The target is thiamine-phosphate synthase from Chloroflexota.

Target sequence: MLKRKNFPNKILCLITDTKIKNKKETLNIIENSVSSGFNMIQLREKHMSSLELLDFGRKIQKIINNRALFIINDRVDIAMALKSDGIHLGEKSIPINLVKNLLGKEFLIGKSIHQVDSSLSIYESLINYWILGPIYKTLSHPNSKPIGLTPISELKKISKTPIIGIGGINENNSKDVIKKGCSGVAVKRYILESQKIHDDTKLIMKSIT

Starting antibody Fv, numbered sequentially along each chain: VH: QVQLLESGAELARPGASVKLSCKASGYTFTSYAMQWVRQRPGQGLEWIGAIFPYDGITRYSQKFKGKATLTADTSSSTASMQLSSLASEDSAVYYCARVNKTMDYWGQGTSVTVSS VL: DIQMTQSPSSLSASLGGKVTITCKANQDIKEALAWYQHKPGKGPRLLIYYASSLASGISSRFSGSGSGRDYSFSISNLEPEDAATYYCLQYTTLPHTFGGGTKLEIK

Folding the sequences together gives this model.
């Protein structure tokens, strides 16, 4: 409940992937990204053991130092142990009603979706944000067809919950995502593979604000 | 091909309960919500509620809270509605419908008759 | 709850003609509006969604339009099979709500 009042008006989310950059590099990238304007960091490392994920999460949390929302992908136990700001639920995550029973009402809850229909109105008031994608073609999901911009406007017609766009988003196309109705964007490779993180972060932040 | 097969007609006494079923085929049951709608004799369509079989989350029209209970069994691809404390005004045809953009495929309907 | 006022409640029309049915919401429904055809003994059939998009396999004789609170549905070049009751449905917010229906007779 209190975290809903602290939710940013425009969200710029970085998602981790240590198969792209190792842990040390990722920690440096997170520091630079948060300092430049990223306000949400999602820890998503499906290959890590529970202890590895906990240790890495503690290091990330220390670097964030309350300057950004810290979200754990899927792992309810790790979100509880770190006292993260929230959890993000994918297609293989446990059902949201069980997550809410385990975590209580103080955690932000995000949910991934890849297509829009009026079934999603069932989740209204149960989640704090959607992640909708992939909007554009991306190497991060090579087997997924991009959904384009139209589903953003469709979701706005049946949900008042903030929408974060994901997939192939960069400084050149993020403005269109916001114009269509998203409250923010999430990126992975755009920043993780950036040679000029501060410059790229400022460009995409300017593009979404 | 999407098909929704509803259970057979029900005859019940006032105060009883009945359970209507809706077996889905031709699509991934857990990927789409199921909604329930009724039509009383001579009346229009009334939305009852919805269930998302993926995670069991339900929503109800205020009128049907406490009257209808929606469940889904993913192993049999079957959505069910239990109607409790039946009264004569619950006599109606009850439809299940799959949701894509909106309700796109409907069952044929199950007639429920409540008489003493 | 969003109230949907559908007009007229019934109408009669000649083969080959055109009819128009309206639905008015008591608040903005953001084009989250569907039109259904319902015949006795069968489940309703989706004709139009998002106010103006034809459902799969539906003839272009059916059309829909509107925005905000005011929506229209038309059937052109009427055929005998078009005799049915037609309903609008808003699905922008729960609970979803139907209009009162329009019974169409073909002369």
């Amino acid at each position: 409940m209190l975290k809903r009042k602290n939710f940013p008006n425009k969200i710029l989310c970085l998602i981790t992937d240590t198969k792209i950059k190792n842990k040390k590099e990722t920690l440096n990238i997170i520091e630079n990204s948060v300092s430049s304007g990223f306000n949400m960091i999602q820890l998503r490392e499906k290959h890590m053991s529970s202890l590895e994920l906990l240790d890495f999460g503690r290091k990330i949390q220390k670097i964030i130092n309350n300057r950004a929302l810290f979200i754990i992908n899927d792992r309810v136990d790790i979100a509880m142990a770190l006292k993260s700001d929230g959890i993000h639920l994918g297609e293989k995550s446990i059902p949201i009603n069980l997550v809410k029973n385990l975590l209580g009402k103080e955690f932000l809850i995000g949910k991934s979706i890849h297509q829009v229909d009026s079934s999603l109105s069932i989740y209204e008031s149960l989640i704090n944000y959607w992640i909708l994608g992939p909007i554009y073609k991306t190497l991060s999901h090579p087997n997924s067809k991009p959904i384009g911009l139209t589903p953003i406007s469709e979701l706005k017609k049946i949900s008042k919950t903030p929408i974060i766009g994901i997939g192939g988003i960069n400084e050149n196309n993020s403005k269109d995502v916001i114009k269509k109705g998203c409250s923010g964007v999430a990126v992975k490779r755009y920043i993780l593979e950036s040679q000029k993180i501060h410059d790229d972060t400022k460009l995409i932040m300017k593009s979404i604000t | 091909q999407v098909q929704l097969l509803e259970s057979g007609a029900e005859l019940a006494r006032p105060g009883a309960s009945v359970k209507l079923s809706c077996k889905a085929s031709g699509y991934t049951f857990t990927s789409y919500a199921m909604q329930w709608v009724r039509q009383r004799p001579g009346q229009g369509l009334e939305w009852i509620g919805a269930i998302f079989p993926y995670d069991g989350i339900t929503r109800y029209s205020q009128k049907f809270k406490g009257k209808a209970t929606l469940t889904a069994d993913t192993s049999s691809s079957t959505a069910s509605m239990q109607l409790s404390s039946l009264a004569s005004e619950d006599s109606a045809v009850y439809y299940c419908a799959r949701v894509n953009k909106t309700m796109d495929y409907w069952g044929q309907g199950t007639s429920v008759t409540v008489s003493s | 709850d969003i109230q949907m006022t559908q007009s007229p409640s019934s109408l009669s029309a000649s083969l080959g003609g055109k009819v128009t049915i309206t639905c008015k919401a008591n608040q903005d429904i953001k084009e989250a509006l569907a039109w259904y055809q319902h015949k006795p003994g069968k489940g309703p059939r989706l004709l139009i969604y998002y106010a103006s998009s034809l459902a799969s396999g539906i003839s272009s004789r059916f059309s829909g339009s509107g925005s905000g609170r005011d929506y229209s549905f038309s059937i052109s070049n009427l055929e005998p099979e078009d005799a049915a009751t037609y309903y609008c449905l808003q699905y922008t917010t729960l609970p979803h709500t139907f209009g009162g229906g329009t019974k169409l007779e073909i002369k």

All structures and binding effects here are computed estimates, which only experiments could confirm.

The first design changes VH threonine 102 to isoleucine and VL serine 53 to threonine, and predicted binding is stronger than for the starting antibody. Either residue at VH 102, in CDR-H3, only grazes the target's Ser118, and VL 53 makes no lasting contact, so the contacts do not explain the gain. This design becomes the incumbent, the best so far and the basis for further changes.

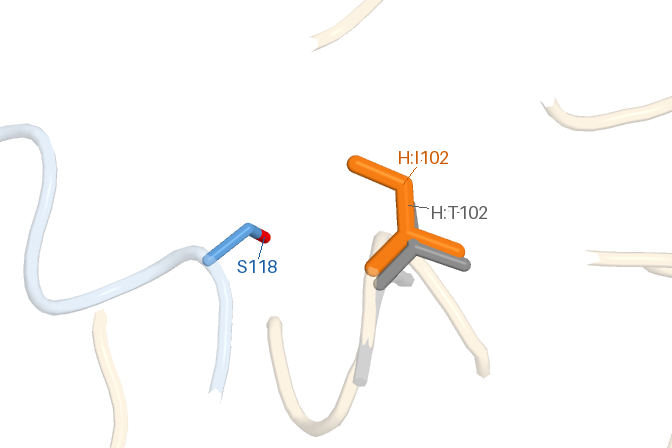
VH threonine 102 to isoleucine near Ser118, with the old side chain gray, the new one orange and target residues blue. Dashes in these pictures mark polar contacts in a single prediction; some don't hold up in repeat predictions, and the text doesn't count them.

Next come VH alanine 33 to glycine, VH phenylalanine 52 to isoleucine, VL alanine 32 to valine and VL threonine 93 to lysine. The design scores above the incumbent and replaces it. In CDR-H2, VH Ile52 keeps the ring's packing against the target's Ile122 and Tyr123, while nearby VH Asp55 gains packing and a backbone hydrogen bond with target Ile96. The larger VL Val32 now rests against target Lys157. VH Gly33 gives up a hydrogen bond to target Ser119, and VL Lys93 makes no stable contact. No single change can take the credit.

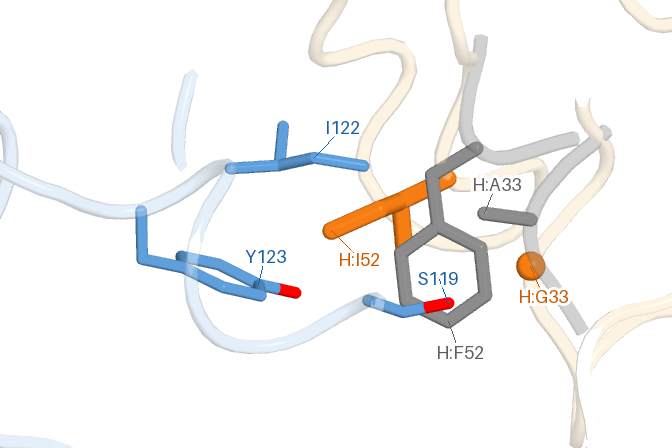
VH phenylalanine 52 to isoleucine and alanine 33 to glycine, with target Ser119, Ile122 and Tyr123.

With VH arginine 59 to phenylalanine and VH asparagine 100 to lysine, predicted binding is much weaker. Arg59 hydrogen-bonds to the target backbone at Ile122 and Glu124, which a phenyl ring cannot do. The antibody adopts a different pose, with Phe59 against target Ile96, Asn97, Ile122 and Leu126, and the Lys100 backbone bonded to target Ser121. These new contacts apparently do not repay the loss.

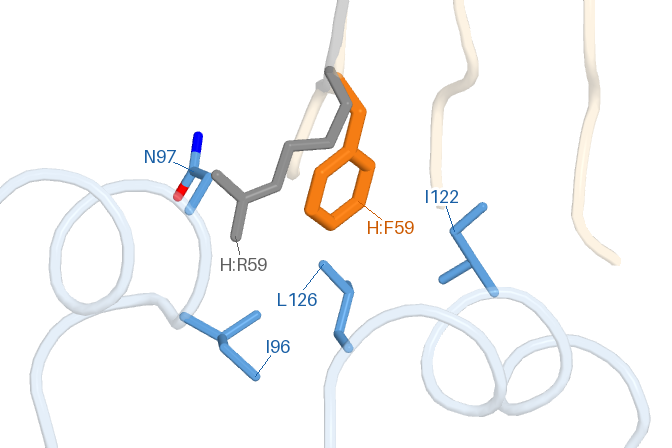
VH arginine 59 to phenylalanine near target Ile96, Asn97, Ile122 and Leu126, with the old binder laid onto the new pose.

Changing VH isoleucine 52 to leucine, VH isoleucine 57 to serine, VL glutamate 31 to glutamine and VL tyrosine 91 to histidine gives a design that ranks worse. VH Leu52 keeps its packing partners, but the small, polar VH Ser57 hardly reaches the hydrophobic patch of target Ile96, Ile122 and Leu126. Neutral VL Gln31 loses a salt bridge to target Lys157, and VL His91 loosens contact with target Ser118. Any of these losses could contribute.

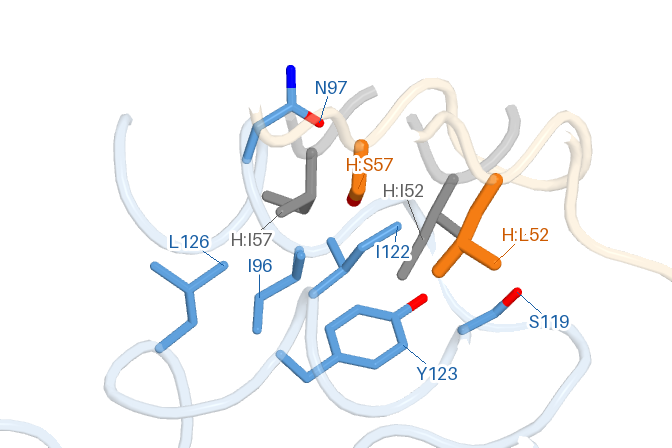
VH isoleucine 52 to leucine and isoleucine 57 to serine, with target residues including Ile96, Ile122, Tyr123 and Leu126.

The pairing of VH isoleucine 57 to lysine with VH arginine 59 to proline scores far below the incumbent. No reliable pose emerges, so only the old contacts can guide us. Lysine would bring a charge to the hydrophobic patch, while proline cannot supply arginine's hydrogen bonds and may distort the strand.

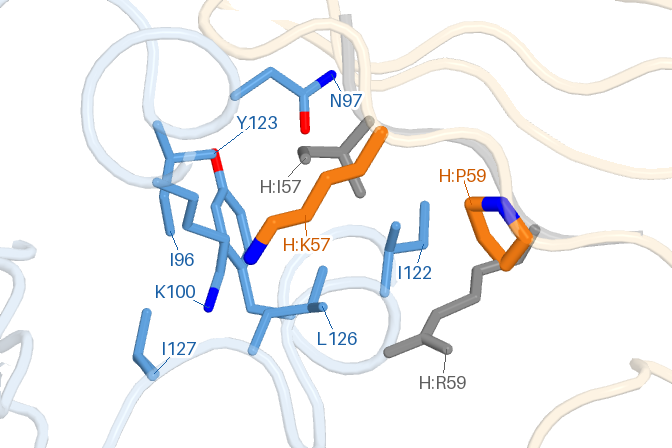
VH isoleucine 57 to lysine and arginine 59 to proline, laid onto the earlier pose near target Ile96, Ile122 and Leu126.

A design with VH lysine 101 to arginine and VH isoleucine 102 to tyrosine is predicted to bind much worse. Arg101 preserves the salt bridge to target Glu154 and the hydrogen bonds to Ser118, and it touches Asp117, but it loses lysine's hydrogen bond to the Val116 backbone. Tyr102 remains at the margin. Charge alone may be insufficient at 101, though these modest differences do not fully explain so large a drop.

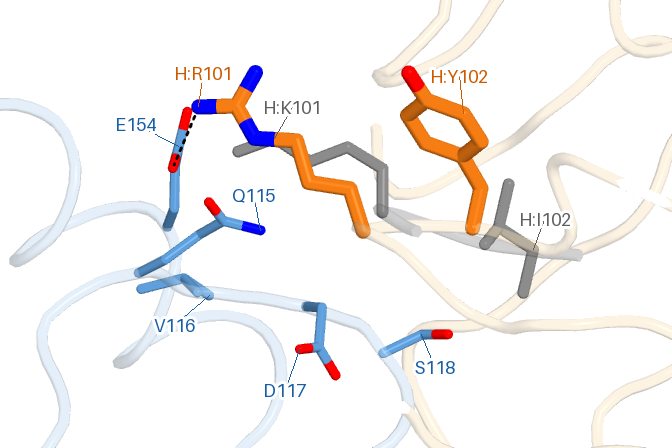
VH lysine 101 to arginine and isoleucine 102 to tyrosine, with target Gln115, Val116, Asp117, Ser118 and Glu154.

For VH isoleucine 52 to glutamine with VL leucine 94 to phenylalanine, predicted binding is weaker. VH Gln52 gains a hydrogen bond to target Ser119 but stops packing against Tyr123, and VH Asp55 loses its hold on target Ile96. VL Phe94 meets target Ser121 and Ile122 as leucine does. The new bond may be a poor trade for nonpolar contact.

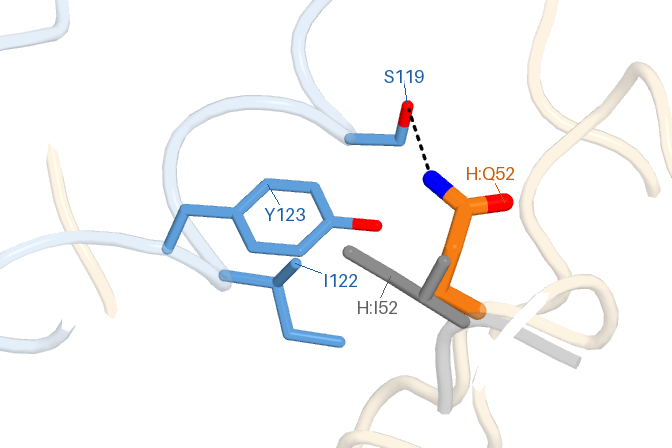
VH isoleucine 52 to glutamine, with target Ser119, Ile122 and Tyr123.

The next design combines VH tyrosine 32 to arginine, VH isoleucine 52 to aspartate, VH isoleucine 102 to threonine and VL lysine 30 to asparagine, and it ranks worse. VH Arg32 gains a salt bridge to target Asp117, and VH Asp52 trades packing on target Tyr123 for a hydrogen bond. Contacts at the other two positions are unchanged. VH Asp55 again lets go of target Ile96, as in every design replacing Ile52, which suggests that isoleucine helps position this loop.

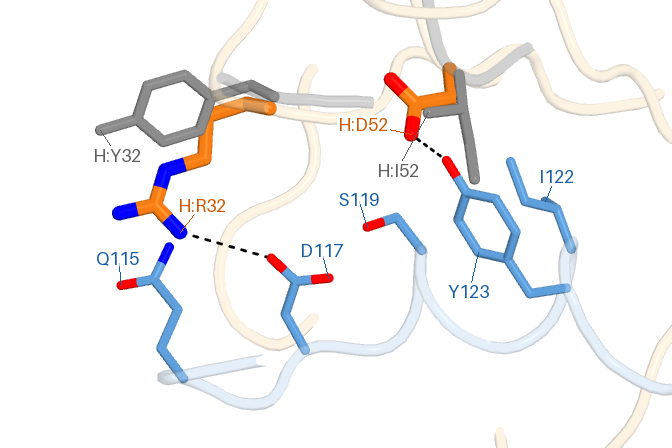
VH isoleucine 52 to aspartate and tyrosine 32 to arginine, with target residues including Asp117, Ile122 and Tyr123.

Together, VH glycine 33 to aspartate, VL lysine 30 to valine, VL glutamate 31 to leucine and VL tyrosine 50 to aspartate score far below the incumbent. The pose is uncertain. In the incumbent, VL Lys30 and Glu31 hold target Lys157, and VL Tyr50 lies against target Glu154. Leucine cannot form the salt bridge, and aspartate at VL 50 would probably face a like charge. VH Asp33 might also crowd target Ser119.

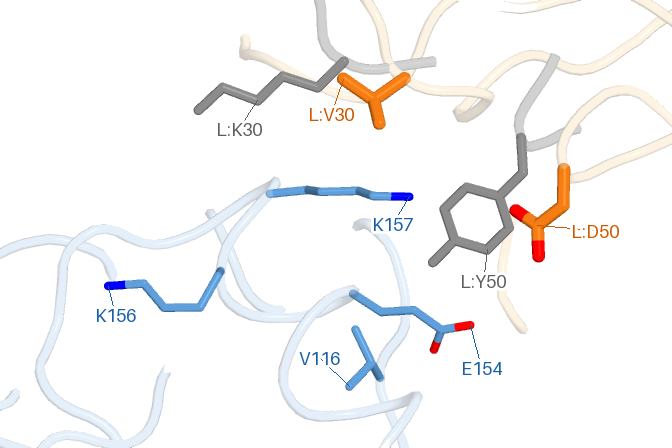
VL lysine 30 to valine and tyrosine 50 to aspartate, with target Val116, Glu154, Lys156 and Lys157.

After VH alanine 50 to serine, VH aspartate 55 to leucine, VH glycine 56 to glutamine and VL threonine 92 to isoleucine, predicted binding is far weaker. There is no dependable pose to inspect. VH Asp55 normally forms a salt bridge with target Lys111 and hydrogen bonds with Ile96, Asn97 and Tyr123, a network that leucine could not fully maintain. The other changes put at risk VH Ala50's packing on target Ile122, the turn at VH Gly56, and VL Thr92's bond to the target's Lys157 backbone.

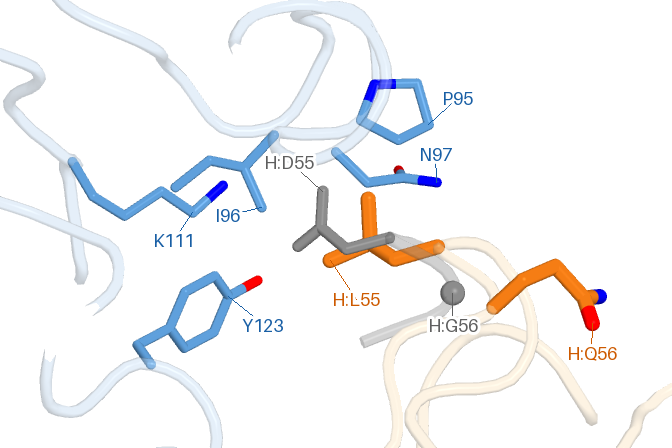
VH aspartate 55 to leucine and glycine 56 to glutamine, with target Pro95, Ile96, Asn97, Lys111 and Tyr123.

Two changes, VH isoleucine 57 to glutamine and VH lysine 101 to glutamine, leave the design ranking much worse. Again its placement is unresolved. Glutamine is probably too polar for the patch that Ile57 covers, and it lacks the charge that pairs Lys101 with target Glu154.

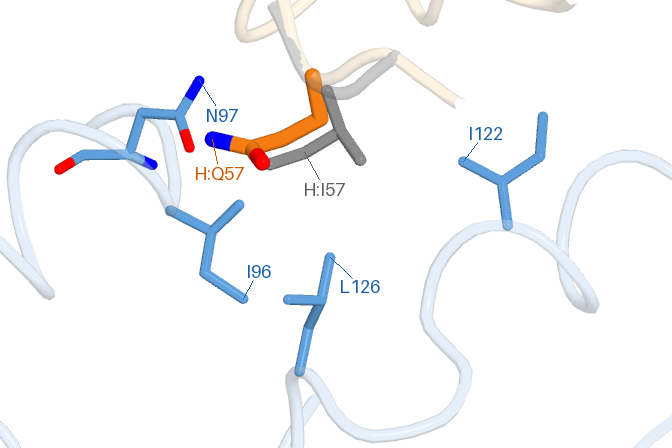
VH isoleucine 57 to glutamine, laid onto the earlier pose near target Ile96, Asn97, Ile122 and Leu126.

With VH tyrosine 32 to histidine and VH glutamine 35 to threonine, the antibody is predicted to bind better and becomes the incumbent. Neither new CDR-H1 residue holds a contact with the target, although Gln35 lightly touches Ser118 in the previous incumbent. Elsewhere, VH Val99 gains packing on target Ser119, and VH Ile57 loses it on target Ile96. The benefit may be indirect, through how the loops sit.

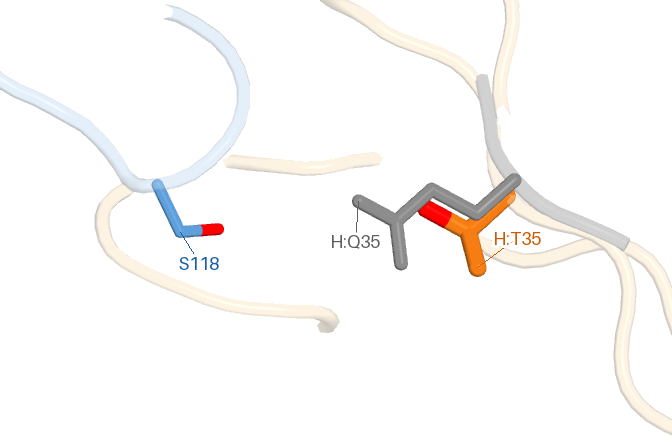
VH glutamine 35 to threonine, with target Ser118.

Changing VH isoleucine 57 to phenylalanine and VH lysine 101 to histidine makes predicted binding much weaker. Phe57 keeps target Leu126 but exchanges Ile122 and Tyr123 for Ile96 and Asn97. His101 retains the main-chain bonds to target Ser118 while losing both Val116 and Glu154, plausibly because it is shorter and mostly uncharged. VH Asp55 also loses its salt bridge to target Lys111.

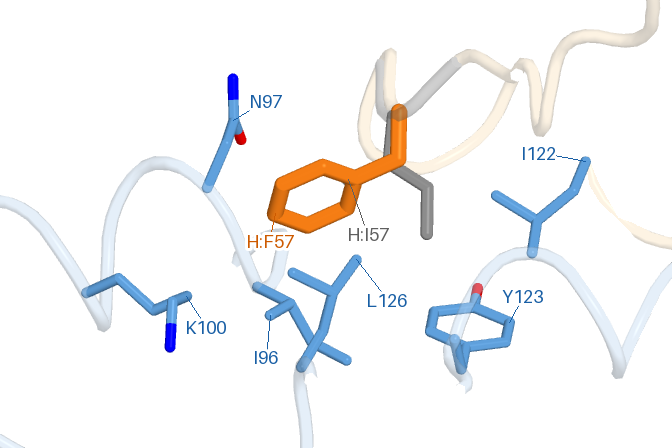
VH isoleucine 57 to phenylalanine, with target residues including Ile96, Asn97, Ile122, Tyr123 and Leu126.

A design carrying VH glycine 56 to asparagine, VH valine 99 to tyrosine, VH isoleucine 102 to glutamine and VL valine 32 to glutamate scores well below the incumbent. It yields no trustworthy pose. VH Gly56 bonds through its backbone to target Asn97, VH Val99 sits against target Asp117 and Ser119, and VL Val32 against target Lys157. Larger residues may not fit these places, but the cause cannot be isolated.

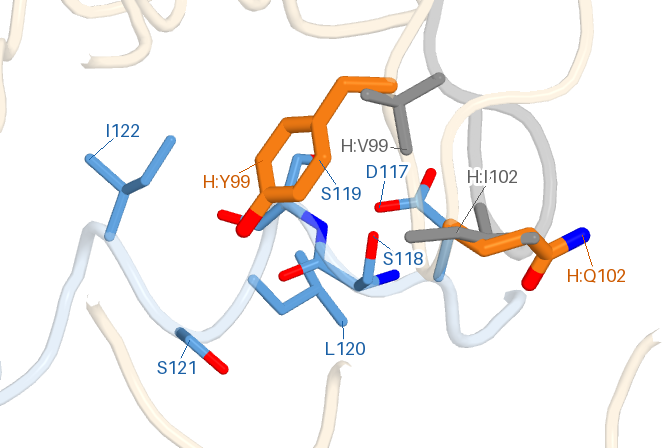
VH valine 99 to tyrosine and isoleucine 102 to glutamine, laid onto the earlier pose near target Asp117 through Ile122.

The combination of VH valine 99 to leucine and VL tyrosine 91 to arginine ranks far worse. VH Leu99 shifts from target Asp117 to Ser118, which VL Arg91 touches just as tyrosine does. VH Asn100 gains hydrogen bonds to target Ser118, while VH Lys101 loses its bonds to the Val116 and Ser118 backbones. CDR-H3 seems to have slipped out of its favored position.

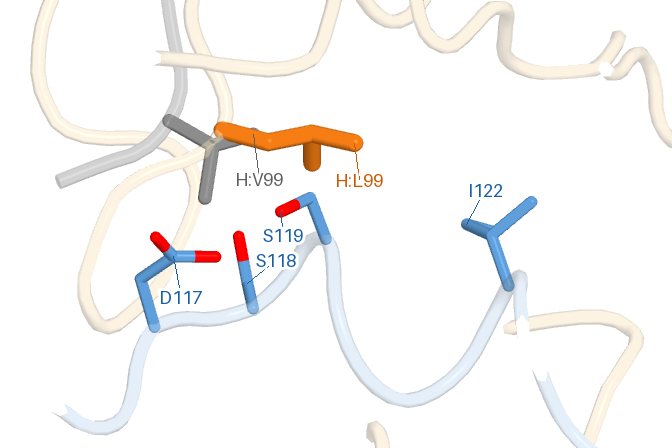
VH valine 99 to leucine, with target Asp117, Ser118, Ser119 and Ile122.

The best design overall ranks far better than the start and has a confidently predicted interface. It carries VH His32, Gly33, Thr35, Ile52 and Ile102, with VL Val32, Thr53 and Lys93.

Final sequence: VH: QVQLLESGAELARPGASVKLSCKASGYTFTSHGMTWVRQRPGQGLEWIGAIIPYDGITRYSQKFKGKATLTADTSSSTASMQLSSLASEDSAVYYCARVNKIMDYWGQGTSVTVSS VL: DIQMTQSPSSLSASLGGKVTITCKANQDIKEVLAWYQHKPGKGPRLLIYYASTLASGISSRFSGSGSGRDYSFSISNLEPEDAATYYCLQYTKLPHTFGGGTKLEIK

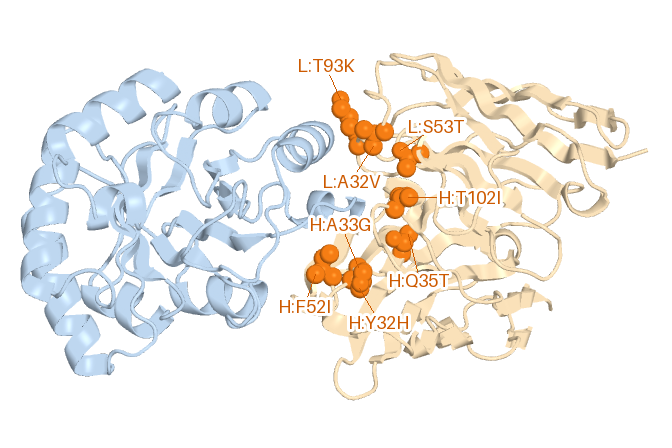
The final complex, with the target pale blue, the binder pale orange and side chains that differ from the start as orange spheres.

Because the changes come in groups, preferences at single positions are inferences. The predictions favor compact nonpolar side chains around the target's Ile122, Tyr123 and Leu126, supplied by VH Ala50, Ile52 and Ile57 and VL Leu94. Around them, they favor keeping the polar anchors: acidic VH Asp55 for target Lys111 and Tyr123, VH Arg59 for the backbone at Ile122 and Glu124, and VH Lys101 for Val116, Ser118 and Glu154. Small VH Gly56 and Val99 suit the places beside target Asn97 and Ser119. On VL, Tyr91 and Tyr50 cover target Ser118 and Glu154, while Lys30, Val32 and Thr92 provide packing and hydrogen bonds around Lys157.

The predictions disfavor polar or aromatic residues at VH 52 and 57, extra bulk at VH 99, and replacing the anchors, even with a residue of the same charge. They also caution against adding a hydrogen bond or salt bridge at the expense of existing packing.